Substitutions in a minibinder against a DUF6916 protein

The target was a DUF6916 domain-containing protein from Chloroflexota.

Target sequence: MLDSLTSADFVPRLQEAFWLSYEPSAPAVEVELIEVTDLGDPPPAGYPIRRRPFSLVFRAPRTCHLPQRIYTLENHTLGQLDLFLVPIGPDSRGMCYEAVFT

Starting binder sequence: ESERERALVELMRPVLERFLRSPGYPRSEEEEVAVLRYYQRMFLELAGGDPELEEIVYRFFSEFARRYFGLDFDLR

Modelled complex:
Amino acid sequence: MLDSLTSADFVPRLQEAFWLSYEPSAPAVEVELIEVTDLGDPPPAGYPIRRRPFSLVFRAPRTCHLPQRIYTLENHTLGQLDLFLVPIGPDSRGMCYEAVFT
Amino acid sequence: ESERERALVELMRPVLERFLRSPGYPRSEEEEVAVLRYYQRMFLELAGGDPELEEIVYRFFSEFARRYFGLDFDLR
Repeated sequence: MLDSLTSADFVPRLQEAFWLSYEPSAPAVEVELIEVTDLGDPPPAGYPIRRRPFSLVFRAPRTCHLPQRIYTLENHTLGQLDLFLVPIGPDSRGMCYEAVFT
Repeated sequence: ESERERALVELMRPVLERFLRSPGYPRSEEEEVAVLRYYQRMFLELAGGDPELEEIVYRFFSEFARRYFGLDFDLR
């Protein structure tokens, strides 16, 4: 479940493929997980928060022009995830998108 | 409680500051508002229906949007 995952679940998936589904009639897009980053400091002990926020960055093919919205991504190990992806611009190898977990 | 309020602000700050770190990618005002609205909803869920915490979320997003994007972001 998305609300039970932490950055530690994603670190072993670095450089793995995820398959992005965007429309029923479109082929899935292969994207690569290229960054996992914890956000902010660890919360004080005893605070009732679900998890430390973190972000993921995915690289899609450089010709990819996905609008920002929720997409279904599938990974061999993690299964199916619904992630809000925000385009953050290209790097030297492709087009990058970010998802934030809280 | 001021400690719960401070903790919530310290969760929101790095998320929104990370959004600012991609300044080279052009976004329309509509796209910026959509990201802010989505992130605000995430933090409103963390507030758990506590009206004092919800007010903190609304104020933080309004001030952030005004300061960094010049937007009057006030979605209640």

All structures and binding outcomes here were computed, and none was measured in an experiment.

Trial 1 made the substitution M42->Q in helix 2, and the binder ended up with far better predicted binding. Glutamine lay against target T102, just as methionine had. The differences appeared in helix 1, where binder V15 gained contact with target T102 and binder F19 settled onto target V86 and V100, while binder R18 lost its salt bridge to target E35. Better seating of helix 1 may have contributed, but the contact at position 42 did not itself explain so large a gain. This variant became the parent, the design on which further substitutions were made.

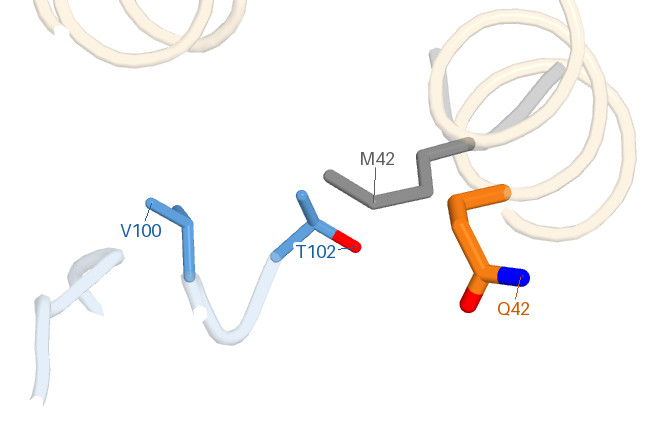
M42->Q beside target V100 and T102, with the old side chain in gray, the new one in orange and target residues in blue. These views use one predicted model apiece and draw its polar contacts as dashes; a bond that most other predictions lack is treated as absent in the text.

In trial 2, predicted affinity for the E3->Q/F19->Y variant went down. Both positions lay in helix 1. Binder Q3 gained packing and a backbone hydrogen bond with target Y47, but binder Y19 only grazed target V86, whereas phenylalanine had covered both V86 and V100. The added hydroxyl may have suited these nonpolar valines poorly, though the two substitutions were not separated. The parent was kept.

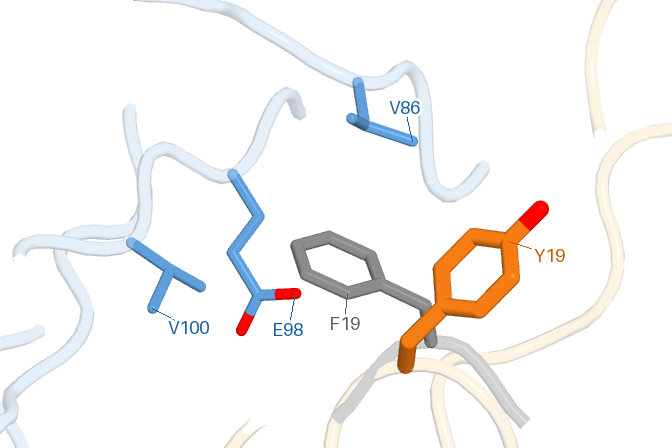
F19->Y with target V86, E98 and V100.

Trial 3, the A7->F/L11->Q variant, was dropped because it was predicted to bind far worse. In helix 1, binder A7 had rested on target Y47, and the larger phenylalanine also reached target P43 and P44. Binder Q11 kept leucine's contact with target P53 but brought a polar amide to it. Further along, binder F19 lost both target valines. Either substitution could have been responsible.

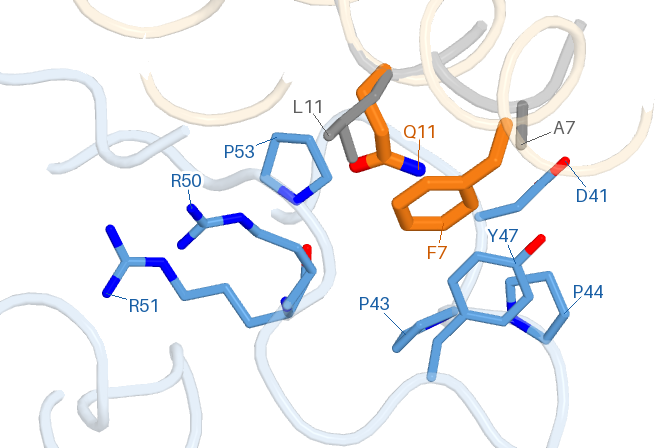
A7->F/L11->Q among target P43, P44, Y47, R51 and P53.

In trial 4, the A7->F change alone hurt predicted binding severely. The ring touched target P43, P44, Y47 and I49, yet binder F19 lost target V100, binder R27 lost target V86, and binder Y39 lost target F84. A bulky residue against this target loop probably shifted the binder away from its contacts on the strands. More local contact did not mean a better interface, and the parent stayed.

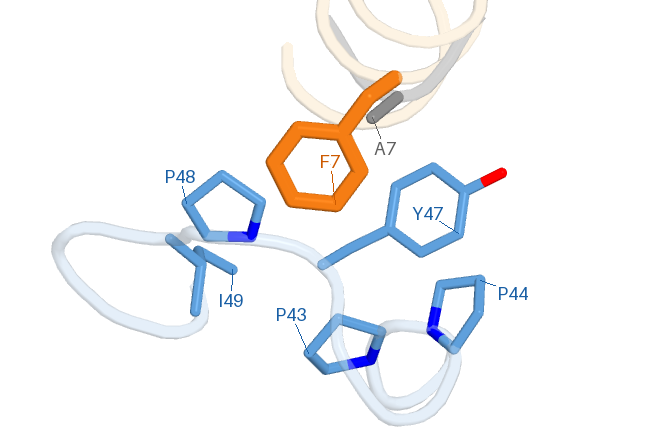
A7->F beside target P43, P44, Y47, P48 and I49.

The thing to know about E10->S/V35->L, trial 5, was that it strengthened the modelled interaction. Position 10 in helix 1 had no stable target contact before or after. In helix 2, binder V35 had touched target F84 and V86, whereas leucine touched only V86. Meanwhile, binder R18 regained its salt bridge to target E35 and reached target T37, and binder R21 paired with target E98. The longer leucine may have adjusted how the helices sat, but neither substitution could be credited alone. Both joined Q42 in the new parent.

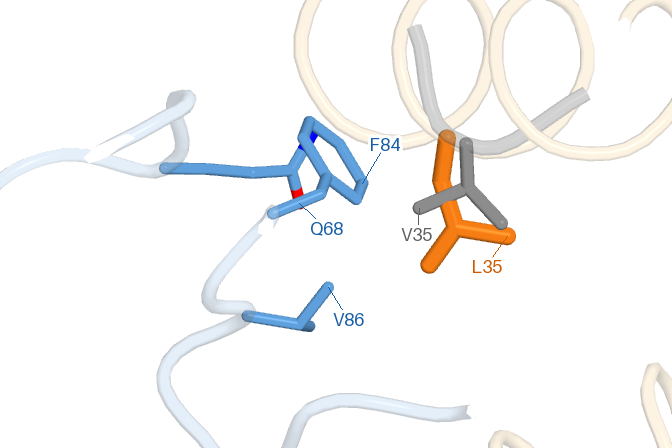
V35->L with target Q68, F84 and V86.

As for F19->H/Y38->R in trial 6, the binder ended up far weaker in the prediction. Binder H19 made no lasting contact where phenylalanine had covered target V86 and V100. In helix 2, binder R38 kept tyrosine's contact with target F84 but lost I70, and neighbouring binder Y39 lost its hydrogen bond to the backbone of target V100. Both substitutions put more polar groups against a hydrophobic surface, a plausible reason for the loss, and neither was kept.

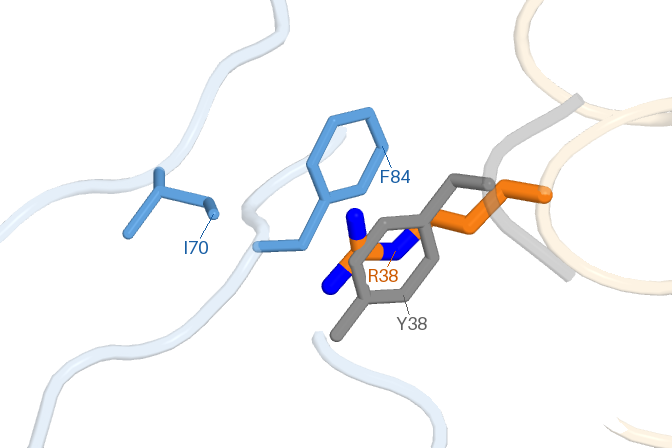
Y38->R beside target I70 and F84.

In trial 7, predicted affinity for the R4->A variant stayed about the same. Binder R4, early in helix 1, had no regular partner on the target, and alanine merely brushed target Y47. The salt bridge from binder R21 to target E98 disappeared at no evident cost, suggesting that it mattered little. The parent was unchanged.

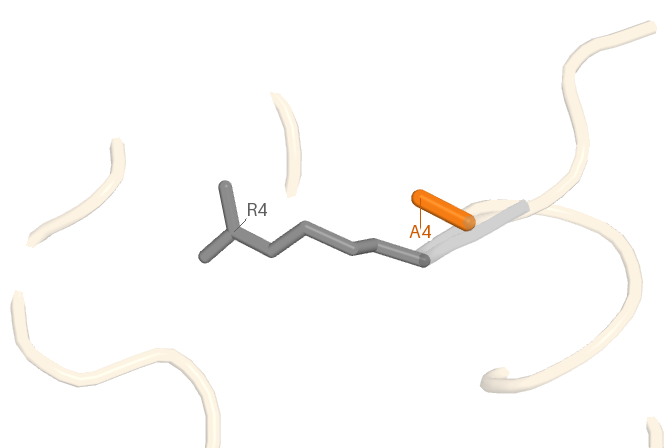
R4->A, with no target residue near enough to be drawn.

Trial 8, the E3->W/F19->K variant, was set aside for worse predicted binding. Binder W3 added target P44 to the existing contact with Y47. Binder K19 left the target valines and formed a salt bridge with target E98, while binder Y39 again lost its hydrogen bond. The new charge pair apparently did not make up for the lost hydrophobic packing, although tryptophan may have shared the blame.

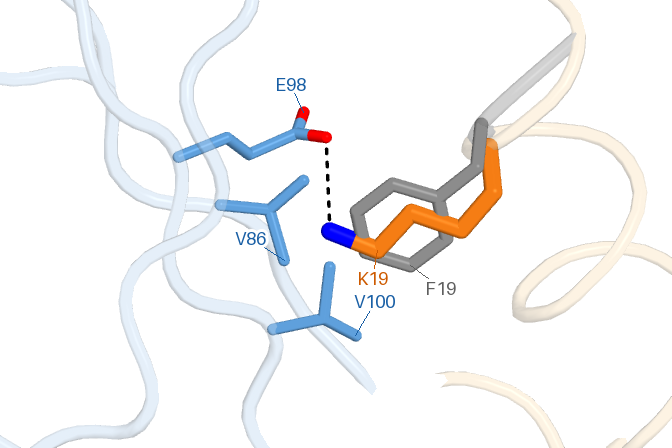
F19->K with target V86, E98 and V100.

In trial 9, the L11->Q change alone did great harm to predicted binding. Binder L11 had sat against target P53, but the variant could not be placed reliably on the target, so its contacts were unknown. Proline presents a nonpolar ring, and covering it with an amide was probably unfavorable. Each half of trial 3 had thus proved damaging by itself, and the parent stayed.

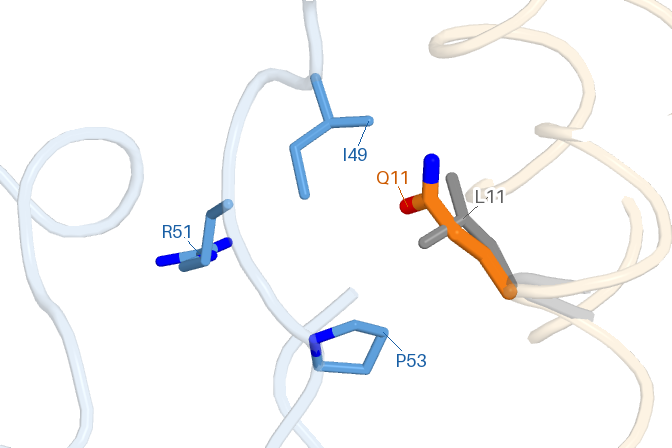
L11->Q laid onto the parent's pose, near target I49, R51 and P53.

The point about Y38->H, trial 10, was that it left the modelled interaction much as it was. The smaller ring kept target F84 and lost I70, while binder Q42 gained a hydrogen bond to target T102. Contact with target I70 therefore seemed dispensable. This cast suspicion on F19->H in trial 6, though it did not show that arginine was tolerated at position 38. The parent kept its tyrosine.

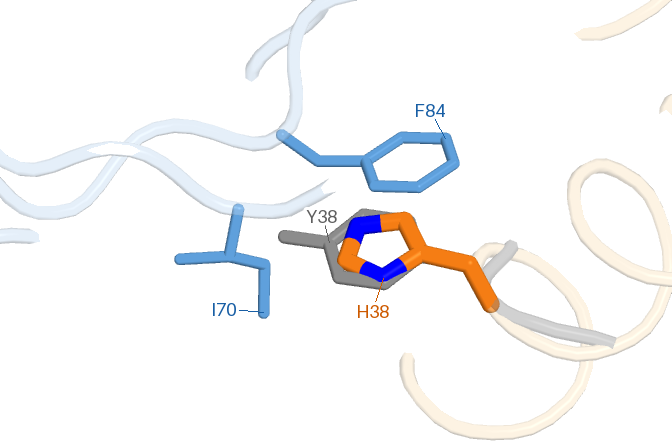
Y38->H beside target I70 and F84.

With R76->Q in trial 11, the binder was expected to bind about as well as before. Neither side chain at this terminal loop position held any contact with the target, which fitted the lack of effect. The substitution was not carried forward.

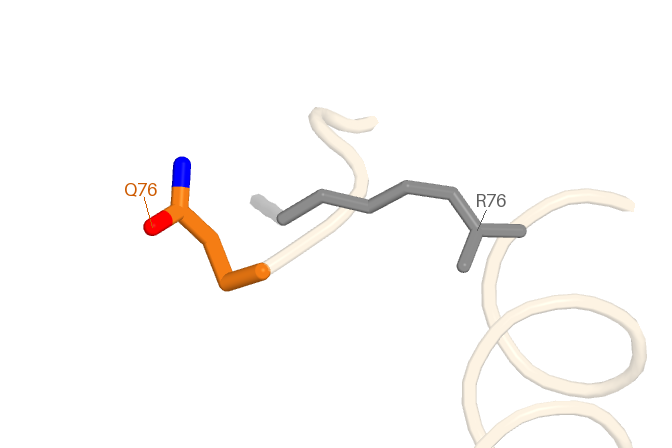
R76->Q, with no target residue close enough to appear.

In trial 12, predicted affinity for the E3->A/Y39->R variant fell. Binder Y39 had lain against target F84, V100 and T102 and hydrogen-bonded to the V100 backbone, and arginine kept only the packing with V100. Binder A3 had little contact left with target Y47. New hydrogen bonds from binder loop residues S22 and R27 to the target backbone did not compensate. Loss of the tyrosine was the likelier cause, though it was not tested alone, and the parent remained.

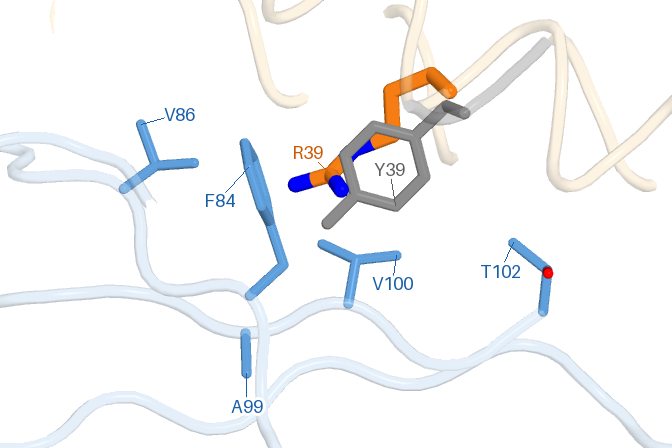
Y39->R among target F84, V86, A99, V100 and T102.

Trial 13, the E3->D/R18->A variant, brought no clear gain or loss in predicted binding. Binder D3 lost touch with target Y47. Binder R18 in helix 1 had formed salt bridges with target E35 and E98, a hydrogen bond with S55 and packing with T37 and L39, of which alanine kept only the L39 contact. Exposed polar contacts often yield little because water competes for the same groups, which may explain why this network could go. The parent was retained.

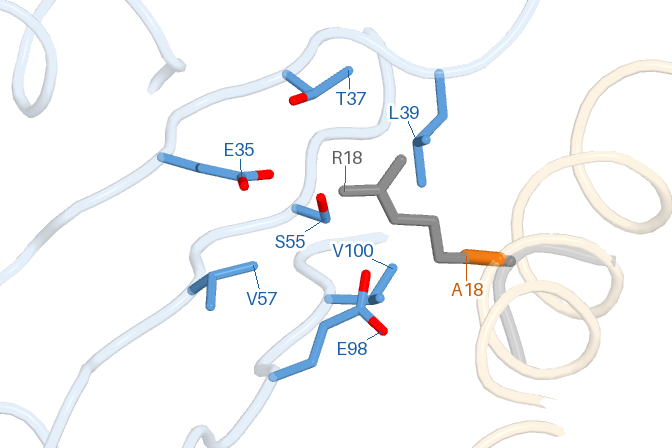
R18->A with target E35, T37, L39, S55 and E98.

In trial 14, the E31->D change was roughly neutral for predicted binding. This helix 2 residue kept its backbone hydrogen bond with target Q68, and aspartate also leaned against that glutamine. With both the charge and the bond preserved, the shorter side chain presumably made little difference. It was not adopted.

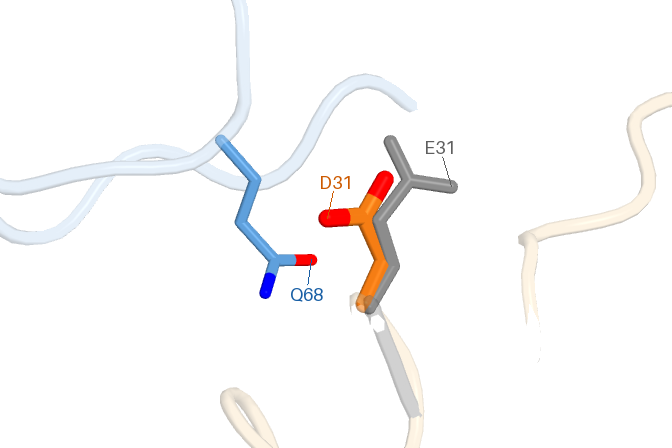
E31->D beside target Q68.

The thing to note about F19->Y/R27->H, trial 15, was that it weakened the computed interaction. This time binder Y19 kept both target valines. In the binder's loop, H27 touched target V86 and hydrogen-bonded to the backbone of target P87, both of which arginine had only skimmed. Elsewhere, binder Q42 lost target T102 and binder L46 lost target R50. The local contacts did not explain the decline, though tyrosine at position 19 had also accompanied a loss in trial 2. The parent stayed.

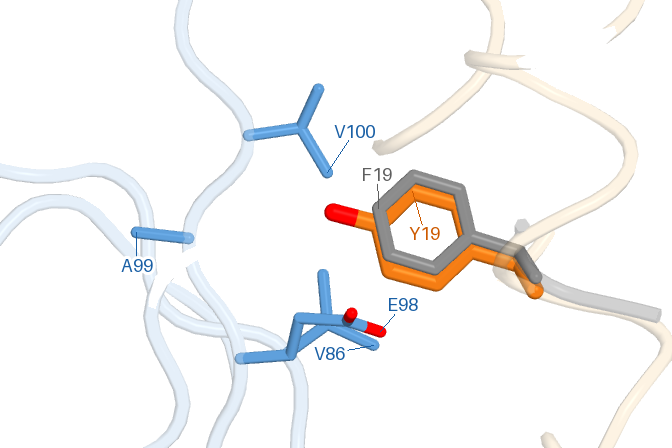
F19->Y with target V86, E98, A99 and V100.

As for L11->Y in trial 16, the binder ended up about level with the parent in predicted binding. Tyrosine kept target P53, reached target P43 and I49, and hydrogen-bonded to the backbone of target R51, while binder Q42 lost target T102. Set against the glutamine result, this suggested that position 11 needed a substantial nonpolar surface, which either leucine or an aromatic ring could supply. The parent kept its leucine.

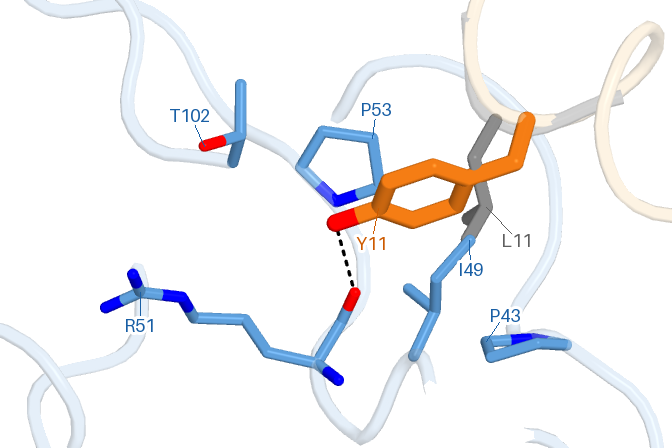
L11->Y among target P43, I49, R51, P53 and T102.

The best design overall came from trial 5 and carried E10->S/V35->L/M42->Q. It was predicted to bind far better than the starting binder, with a confidently modelled interface.

Final binder sequence: ESERERALVSLMRPVLERFLRSPGYPRSEEEEVALLRYYQRQFLELAGGDPELEEIVYRFFSEFARRYFGLDFDLR

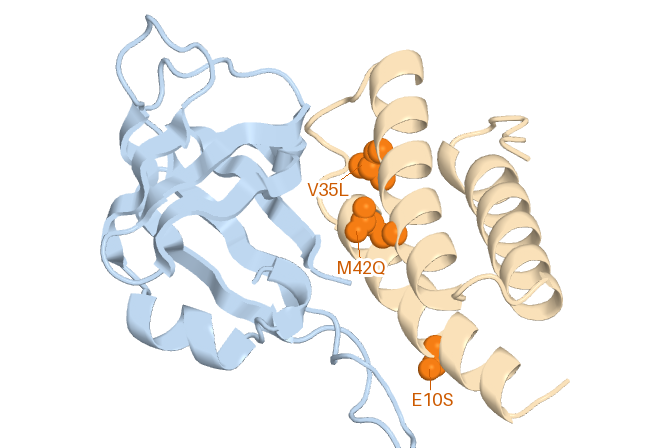
The whole final complex, with the target in pale blue, the binder in pale orange and the side chains of E10->S/V35->L/M42->Q as orange spheres.

The predictions favored a binder that covered the target's strand surface at F84, V86 and V100 with hydrophobic side chains. Binder F19 and Y39 appeared central, the tyrosine adding a hydrogen bond to the target backbone. Every variant with tyrosine, histidine or lysine at 19, or arginine at 39, fared worse, although each carried a second substitution. Single substitutions gave firmer evidence for glutamine over methionine at binder position 42 beside target T102, a small residue at 7 against target Y47, and leucine or tyrosine at 11 against target P53. Binder S10 and L35 were favored as a pair. Binder P14, V15 and Y25 also lined the interface but were never varied.

Binder positions 4, 31 and 76 tolerated the substitutions tried, 38 accepted histidine, and the salt bridges of R18 and R21 seemed optional. The predictions argued against a bulky ring at 7, glutamine at 11, and trading the aromatic packing at 19 or 39 for charge.